The target is a helix-turn-helix protein from Chitinophaga, possibly a single domain of it: MEKRSPIFDEVSKRTSPFIKRKVALSFAISERILDILEYRGISQADLARMMGKSESEISKWMSGVHNFTSETIAKIEVALDENILMMAQGYRHKPASVRK

The starting antibody Fv, its heavy (H:) and light (L:) chains each numbered sequentially: VH: QVQLVQSGAEVKKPGSSVKVSCKASGYPLNNRRAHWVRQAPGQGLEWMGIIDLVSGVAYYNQRFKGRVTITADESTSTAYMELSSLRSEDTAVYYCARARSGDLFFTYWGQGTLVTVSS VL: DIVMTQTPLSLSVTPGQPASISCRSSQSLLGKEGDILLHWYLQKPGQSPQLLIYKVSNRASGVPDRFSGSGSGTDFTLKISRVEAEDVGVYYCMQSTVFPRTFGQGTKLEIK

Folding the sequences together gives this model.
Amino acid sequence: MEKRSPIFDEVSKRTSPFIKRKVALSFAISERILDILEYRGISQADLARMMGKSESEISKWMSGVHNFTSETIAKIEVALDENILMMAQGYRHKPASVRK
Amino acid sequence: QVQLVQSGAEVKKPGSSVKVSCKASGYPLNNRRAHWVRQAPGQGLEWMGIIDLVSGVAYYNQRFKGRVTITADESTSTAYMELSSLRSEDTAVYYCARARSGDLFFTYWGQGTLVTVSS
Amino acid sequence: DIVMTQTPLSLSVTPGQPASISCRSSQSLLGKEGDILLHWYLQKPGQSPQLLIYKVSNRASGVPDRFSGSGSGTDFTLKISRVEAEDVGVYYCMQSTVFPRTFGQGTKLEIK
Repeated sequence: MEKRSPIFDEVSKRTSPFIKRKVALSFAISERILDILEYRGISQADLARMMGKSESEISKWMSGVHNFTSETIAKIEVALDENILMMAQGYRHKPASVRK
Repeated sequence: QVQLVQSGAEVKKPGSSVKVSCKASGYPLNNRRAHWVRQAPGQGLEWMGIIDLVSGVAYYNQRFKGRVTITADESTSTAYMELSSLRSEDTAVYYCARARSGDLFFTYWGQGTLVTVSS
Repeated sequence: DIVMTQTPLSLSVTPGQPASISCRSSQSLLGKEGDILLHWYLQKPGQSPQLLIYKVSNRASGVPDRFSGSGSGTDFTLKISRVEAEDVGVYYCMQSTVFPRTFGQGTKLEIK
């Protein structure tokens, strides 16, 4: 089943690069979460229970246009024991004890 | 080579708290999550919870409902597990466990910390 | 919670003979085009658990080829083709599909 909305394609043609990127990121995060749930056999009801949220709140997350906070992404990553966001290739994280 | 070194054995009275530490050395930066598992004498293994050492976000087995707190110090690669309102049935060996990057199974285990709860 | 049930809970085996341990999950561990997240650990007397088999059938590093794992869905098996004295300990299956992670009750292997 195709996850991407046809309206996304039309909006992209008429929208600034910033808004195009923002929408693409929101959609990618939702798709990544959905893929994890399908791969693991975890229902949205299960995720709602794990997150302490209603199923309608989880449904909004999966809309493809939800603006996730970094806090919410971090909580989902831990609850699923998966990574949703990764740094761009070539970035190297330095431990806090090394950076002054 | 990865090593997980835990704090030493403890003897505690009912109603008190215990905090166990687990320090990783040689552990790759790319998997920053740690788990706690306990084992009562003569019993099986029971998963307690997980923490992300970078974000500090934890998720707990609901069986411990508010009695367990898992924290971390990223700069020392150390995870902590605190269990409060101790009961005699909390007497157990407490293990920390960690996975390799991308794995959902525990490759690395600490040596275990015996916590004895008795009056 | 996914309940993991092992049988038998205890085995006494003559050296050189085979052993077989069953693990059954209360829910199917099959996902959509994913790995089956069923793993086996061995806890030797006085030691921490150690990874033996991951994702049903993959031997961990340093594990002898006399150990093998199989199964799908809800039914999984660990086999030891020829038991040796060093194999003594308690064997646990674990699922990592959902939280909480859950283990079987353990199967204690002893030498006759």

Every structure and verdict here comes from a computed prediction of the interface, not from measured binding.

What happens with phenylalanine in place of H:His35 and tryptophan in place of L:Arg101? Predicted affinity falls sharply, so the starting design remains the reference, the best design so far. In it, L:Arg101 forms a salt bridge with target Asp81, which H:His35 only grazes. The mutant cannot be placed reliably on the target. Losing the charge partner of Asp81 is a plausible cause, though either edit could contribute.

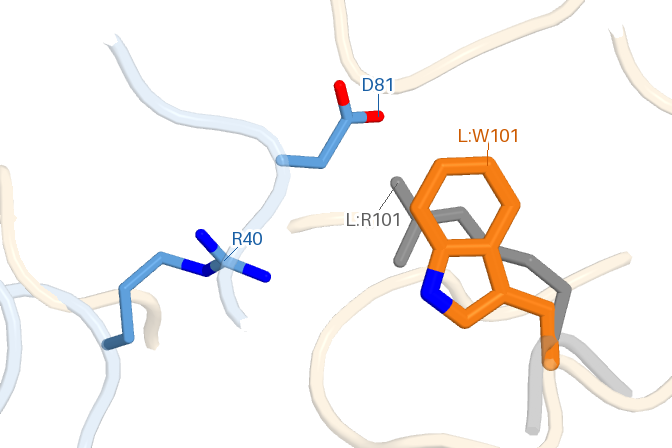
Tryptophan in place of L:Arg101, overlaid on the reference pose near target Arg40 and Asp81, with the old side chain gray, the new one orange and target residues blue. Here and below, any dashes link polar atoms that lie close in one sampled model; the discussion ignores those that don't recur across predictions.

How does the design fare with aspartate in place of H:Tyr59 and alanine in place of L:Asp35? Predicted affinity hardly moves, and the reference stays. The tyrosine lies against target Met50 and Ala79, whereas the aspartate just brushes Val78. The alanine trades hydrogen bonding to target Tyr39 for packing. Elsewhere some contacts lapse, while H:Arg32 gains hydrogen bonds to target Asn83 and the Leu85 backbone, so gains and losses may cancel.

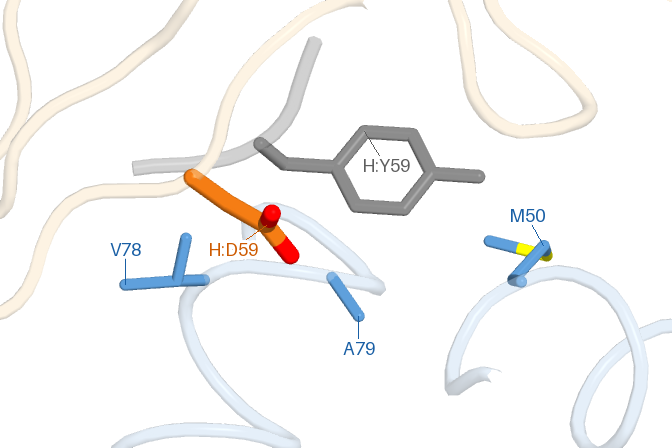
Aspartate in place of H:Tyr59, with target Met50, Val78 and Ala79.

What follows from glutamine in place of L:Thr97 and leucine in place of L:Val98? The pair is predicted to stabilize the complex, and this mutant becomes the reference. Valine contacts only target Ile42, but the longer leucine also reaches Asp46 and Met50. Glutamine keeps the backbone hydrogen bond to target Arg40 and adds a bond to that residue's main chain, while H:His35 now hydrogen-bonds to target Asp81. Fuller coverage of a largely nonpolar patch may explain the gain, but neither edit is tested alone.

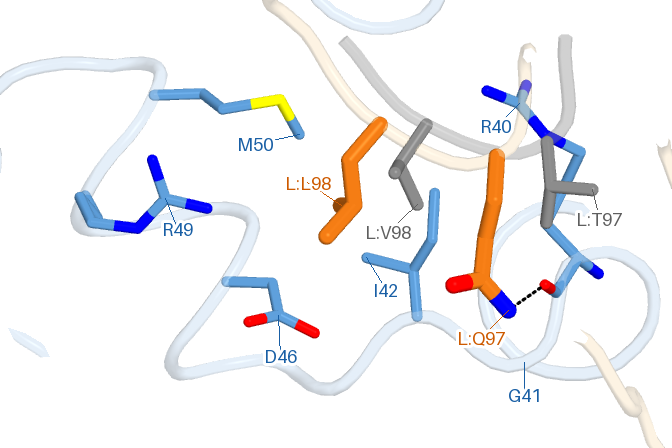
Leucine in place of L:Val98 and glutamine in place of L:Thr97, near target Arg40, Ile42, Asp46 and Met50.

What does tyrosine in place of H:Arg33 do? It is predicted to destabilize the complex severely and is dropped. The arginine rests against target Asp81 and Glu82, forms a salt bridge with Asp81 and hydrogen-bonds to Asn83. With tyrosine, no dependable binding mode emerges. A rigid, neutral ring probably cannot stand in for a flexible cation on this acidic loop.

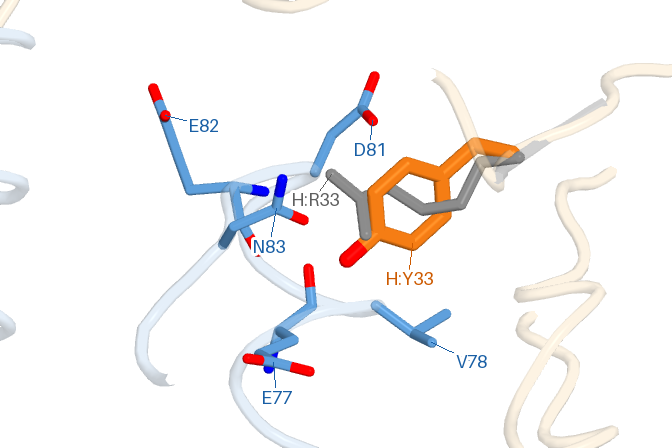
Tyrosine in place of H:Arg33, overlaid on the reference pose near target Asp81, Glu82 and Asn83.

What is the effect of leucine in place of H:Ile50? Predicted affinity falls, and the reference keeps isoleucine. The side chain's contact shifts from target Asp81 to Val78, and L:Lys32 loses a salt bridge with target Glu38. Since the two side chains are isomers, the difference probably lies in shape, with branching nearer the backbone fitting better beside Asp81.

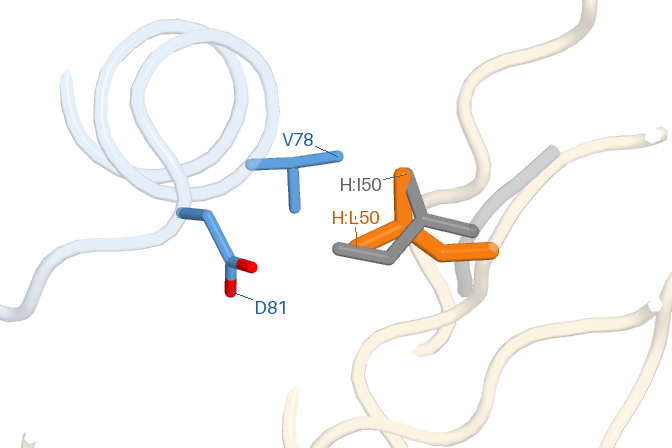
Leucine in place of H:Ile50, with target Val78 and Asp81.

How does a mutant with glycine in place of H:Arg33 and histidine in place of H:Leu104 compare? Its predicted affinity falls far below that of the reference, and neither edit is kept. Glycine removes the side chain that engages target Asp81, Glu82 and Asn83. Histidine puts a polar ring where leucine nestles against target Arg40 and Asp81. The mutant's placement is uncertain. Given the tyrosine result, losing the arginine may be enough, so the histidine's share is unknown.

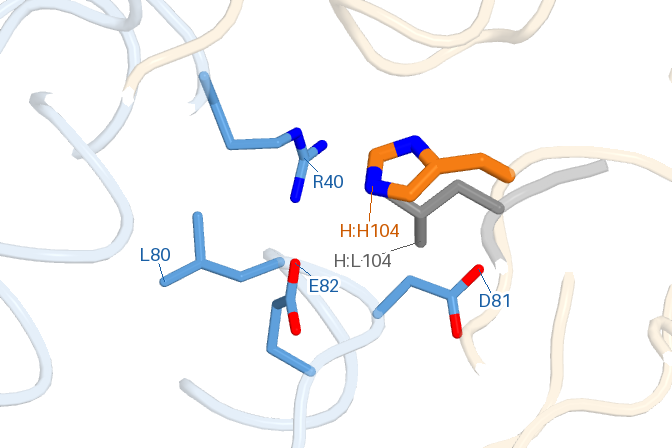
Histidine in place of H:Leu104, overlaid on the reference pose near target Arg40, Leu80, Asp81 and Glu82.

What comes of leucine in place of L:Phe99? Predicted affinity rises, and the edit joins the reference. Before the edit, phenylalanine contacts target Ala79, whereas leucine meets both Ala79 and Met50. New hydrogen bonds also link L:Gly34 to the backbone of target Tyr39 and L:Gln97 to that of Gly41. A smaller, branched hydrophobe may fit these helical surfaces better than a flat ring and let nearby loops settle.

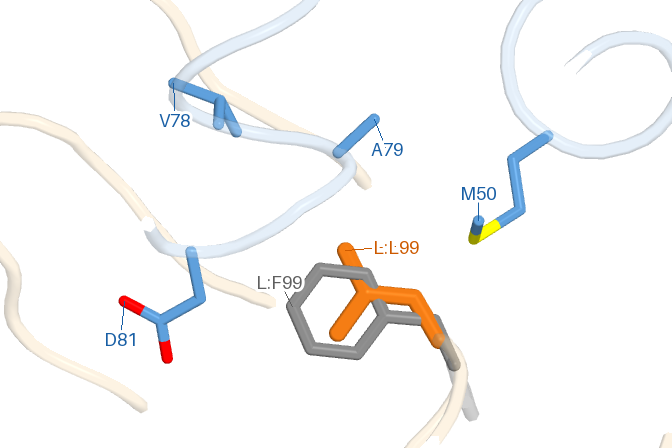
Leucine in place of L:Phe99, with target Met50, Val78, Ala79 and Asp81.

What about glutamate in place of H:Ile50 together with asparagine in place of H:Tyr59? These edits are predicted to destabilize the complex greatly, leaving the reference unchanged. Isoleucine sits against target Asp81 and tyrosine against Met50, but the mutant yields no trustworthy arrangement. An acid beside Asp81 would be expected to repel it. The earlier tolerance of aspartate at H:59 also points toward the glutamate, without isolating it.

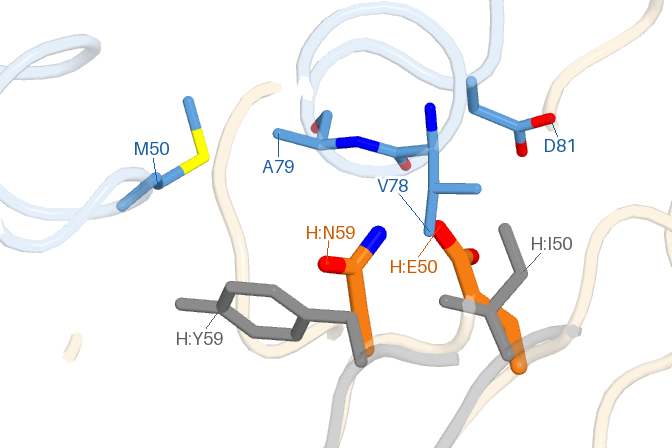
Asparagine in place of H:Tyr59 and glutamate in place of H:Ile50, overlaid on the reference pose near target Met50, Val78, Ala79 and Asp81.

How does the complex respond to glutamate in place of H:Ser101? Predicted affinity is essentially unchanged, and serine stays. Neither side chain makes a lasting contact with the target, so the added charge probably lies too far away to matter.

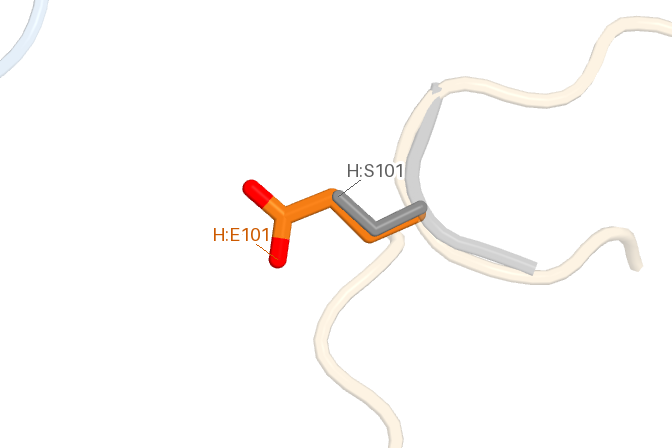
Glutamate in place of H:Ser101, with no target residue near enough to draw.

What results from phenylalanine in place of L:Arg101? Predicted affinity falls steeply, and the edit is discarded. The arginine pairs with target Asp81 despite lying near the like-charged Arg40, and without it the binder has no convincing pose. This single edit suggests that the salt bridge outweighs the repulsion, in line with the earlier mutant carrying tryptophan here.

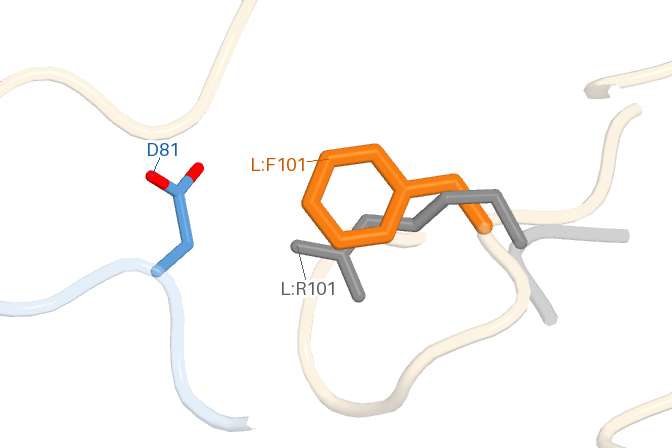
Phenylalanine in place of L:Arg101, with target Asp81.

Where does alanine in place of L:Ser96 leave the design? The predicted stability of the complex is about the same, so the reference stands. Both residues hydrogen-bond to target Arg40 through their backbone, which presumably makes the hydroxyl dispensable. The bond between L:Gly34 and target Tyr39 disappears at no evident cost.

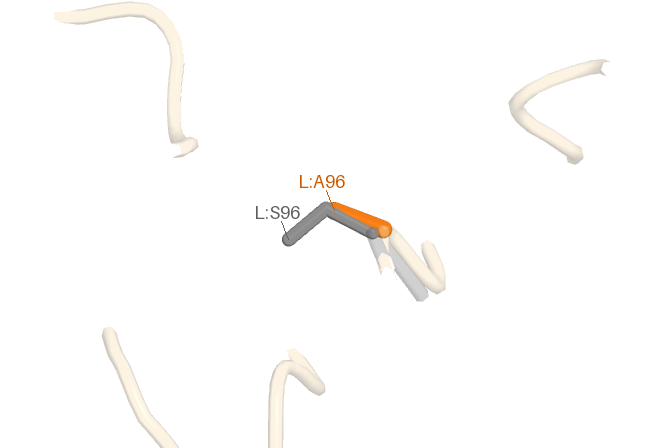
Alanine in place of L:Ser96, with no target residue near enough to draw.

What happens with lysine in place of H:Ser55 and tryptophan in place of L:Gly34? A large fall in predicted affinity follows, and both edits are set aside. In the reference, the serine only skims target Ala74, while the glycine bonds backbone to backbone with target Tyr39. The mutant cannot be positioned with confidence. Tryptophan may crowd that close approach or distort the loop, though the lysine could also be responsible.

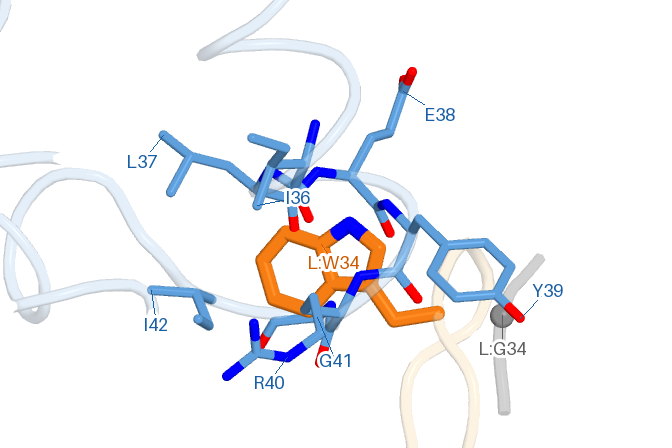
Tryptophan in place of L:Gly34, overlaid on the reference pose along target Ile36 through Ile42.

What is the outcome of asparagine in place of L:Asp35 and threonine in place of L:Gln97? Predicted affinity rises, making this mutant the reference. Aspartate hydrogen-bonds to target Tyr39, and asparagine does so too while also packing against it and bonding to its backbone. L:Lys32 takes over from L:Gly34 in pairing with that backbone. Threonine, the starting residue, retains its main-chain bond to target Arg40 but gives up glutamine's extra bonds to Arg40 and Gly41. Asparagine's amide can donate hydrogen bonds where a carboxylate cannot, which may explain the gain, although the edits are not separated.

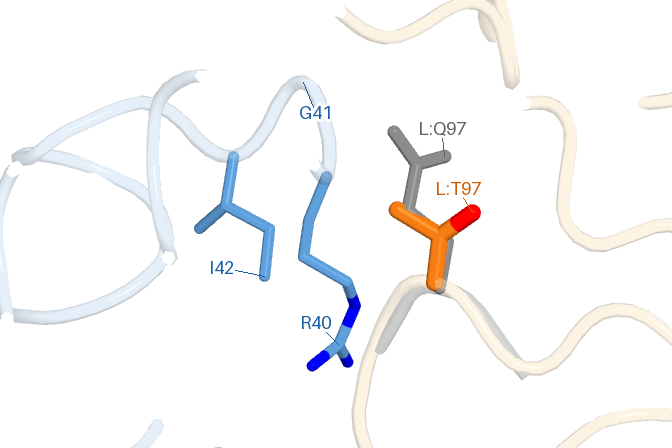
Threonine in place of L:Gln97, with target Arg40, Gly41 and Ile42.

What does aspartate in place of L:Glu33 do? Predicted affinity holds level, and the edit is not carried forward. Glutamate leans on target Tyr39, while the shorter aspartate keeps the charge but has no persistent contact. That packing therefore seems to contribute little.

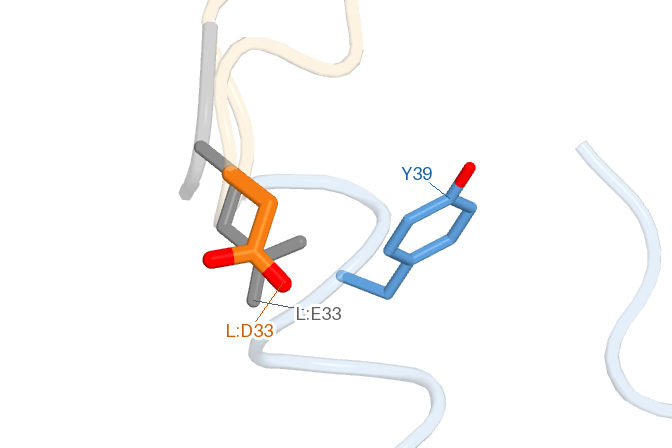
Aspartate in place of L:Glu33, with target Tyr39.

How do leucine in place of L:Thr97 and histidine in place of L:Leu98 fare? Together they are predicted to destabilize the complex, and the reference is retained. Leucine at L:97 preserves the backbone bond to target Arg40 and adds packing against it. Histidine, however, touches only target Ile42, losing Asp46 and Met50. That retreat resembles the limited reach of the original valine and plausibly explains the fall, though the blame may be shared.

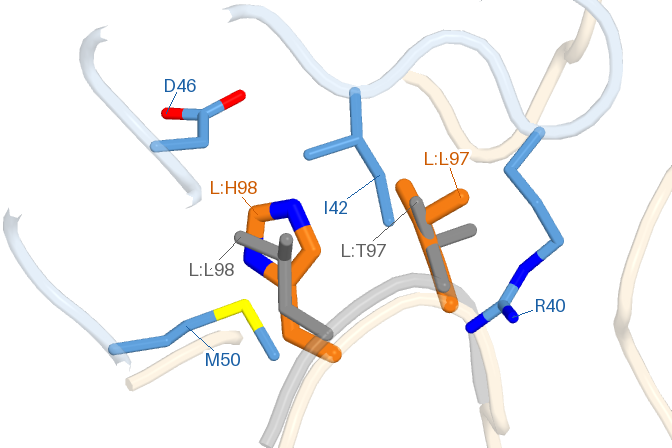
Histidine in place of L:Leu98 and leucine in place of L:Thr97, with target Arg40, Ile42, Asp46 and Met50.

What follows from asparagine in place of H:Arg32? There is no appreciable change in predicted affinity, and the reference keeps arginine. Its salt bridge with target Glu77 is lost, and asparagine finds no steady partner. Meanwhile H:Asp52 no longer sits close to the like-charged Glu77, and H:Arg33 gains a hydrogen bond to the backbone of target Glu82. These shifts may offset the loss.

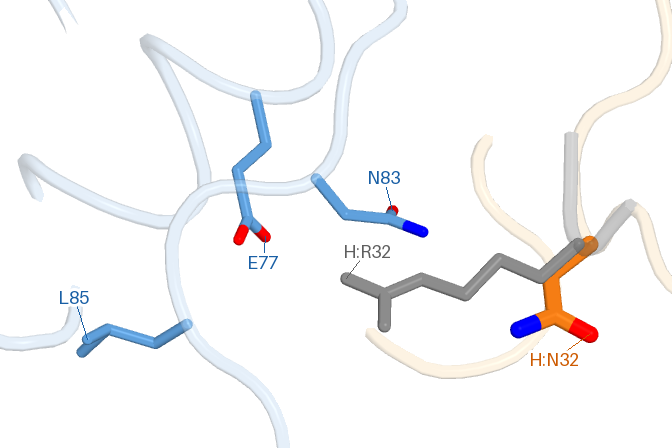
Asparagine in place of H:Arg32, with target Glu77, Asn83 and Leu85.

The best design overall carries asparagine in place of L:Asp35 and leucine in place of both L:Val98 and L:Phe99. Its interface is modelled with confidence, and its predicted affinity is far above that of the start.

Its sequence: VH: QVQLVQSGAEVKKPGSSVKVSCKASGYPLNNRRAHWVRQAPGQGLEWMGIIDLVSGVAYYNQRFKGRVTITADESTSTAYMELSSLRSEDTAVYYCARARSGDLFFTYWGQGTLVTVSS VL: DIVMTQTPLSLSVTPGQPASISCRSSQSLLGKEGNILLHWYLQKPGQSPQLLIYKVSNRASGVPDRFSGSGSGTDFTLKISRVEAEDVGVYYCMQSTLLPRTFGQGTKLEIK

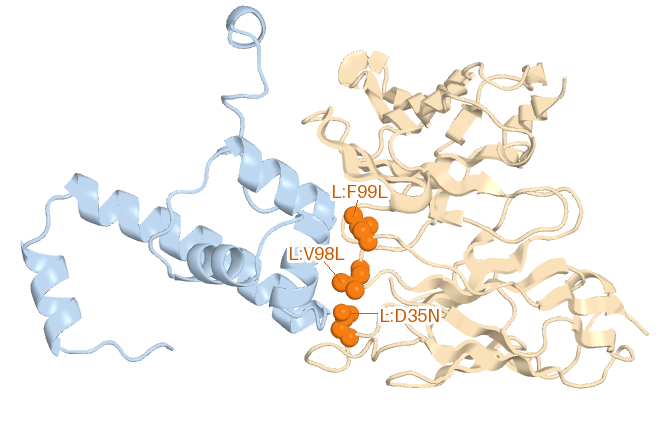
The whole final complex, with the target pale blue, the binder pale orange and the side chains that differ from the start as orange spheres.

The predictions favor a binder that surrounds target Asp81 with positive charge and close packing. Arginines at H:33 and L:101 supply the salt bridges, H:His35 adds a hydrogen bond, and H:Ile50 and H:Leu104 pack alongside, with isoleucine preferred to leucine at H:50. Over target Ile42, Met50 and Ala79, the favored designs use leucines at L:98 and L:99. Along target Glu38 to Arg40, they rely largely on backbone hydrogen bonds from L:Lys32, L:Ser96 and L:Thr97, with a neutral amide at L:35 against Tyr39.

The predictions argue most clearly against aromatic replacements for the arginines that meet Asp81. With less certainty, because the edits come in pairs, they also disfavor an acid at H:50, bulk at L:34 and histidine at L:98. Positions H:32, H:101, L:33 and L:96 tolerate the substitutions tried and appear to leave more freedom in the choice of side chain.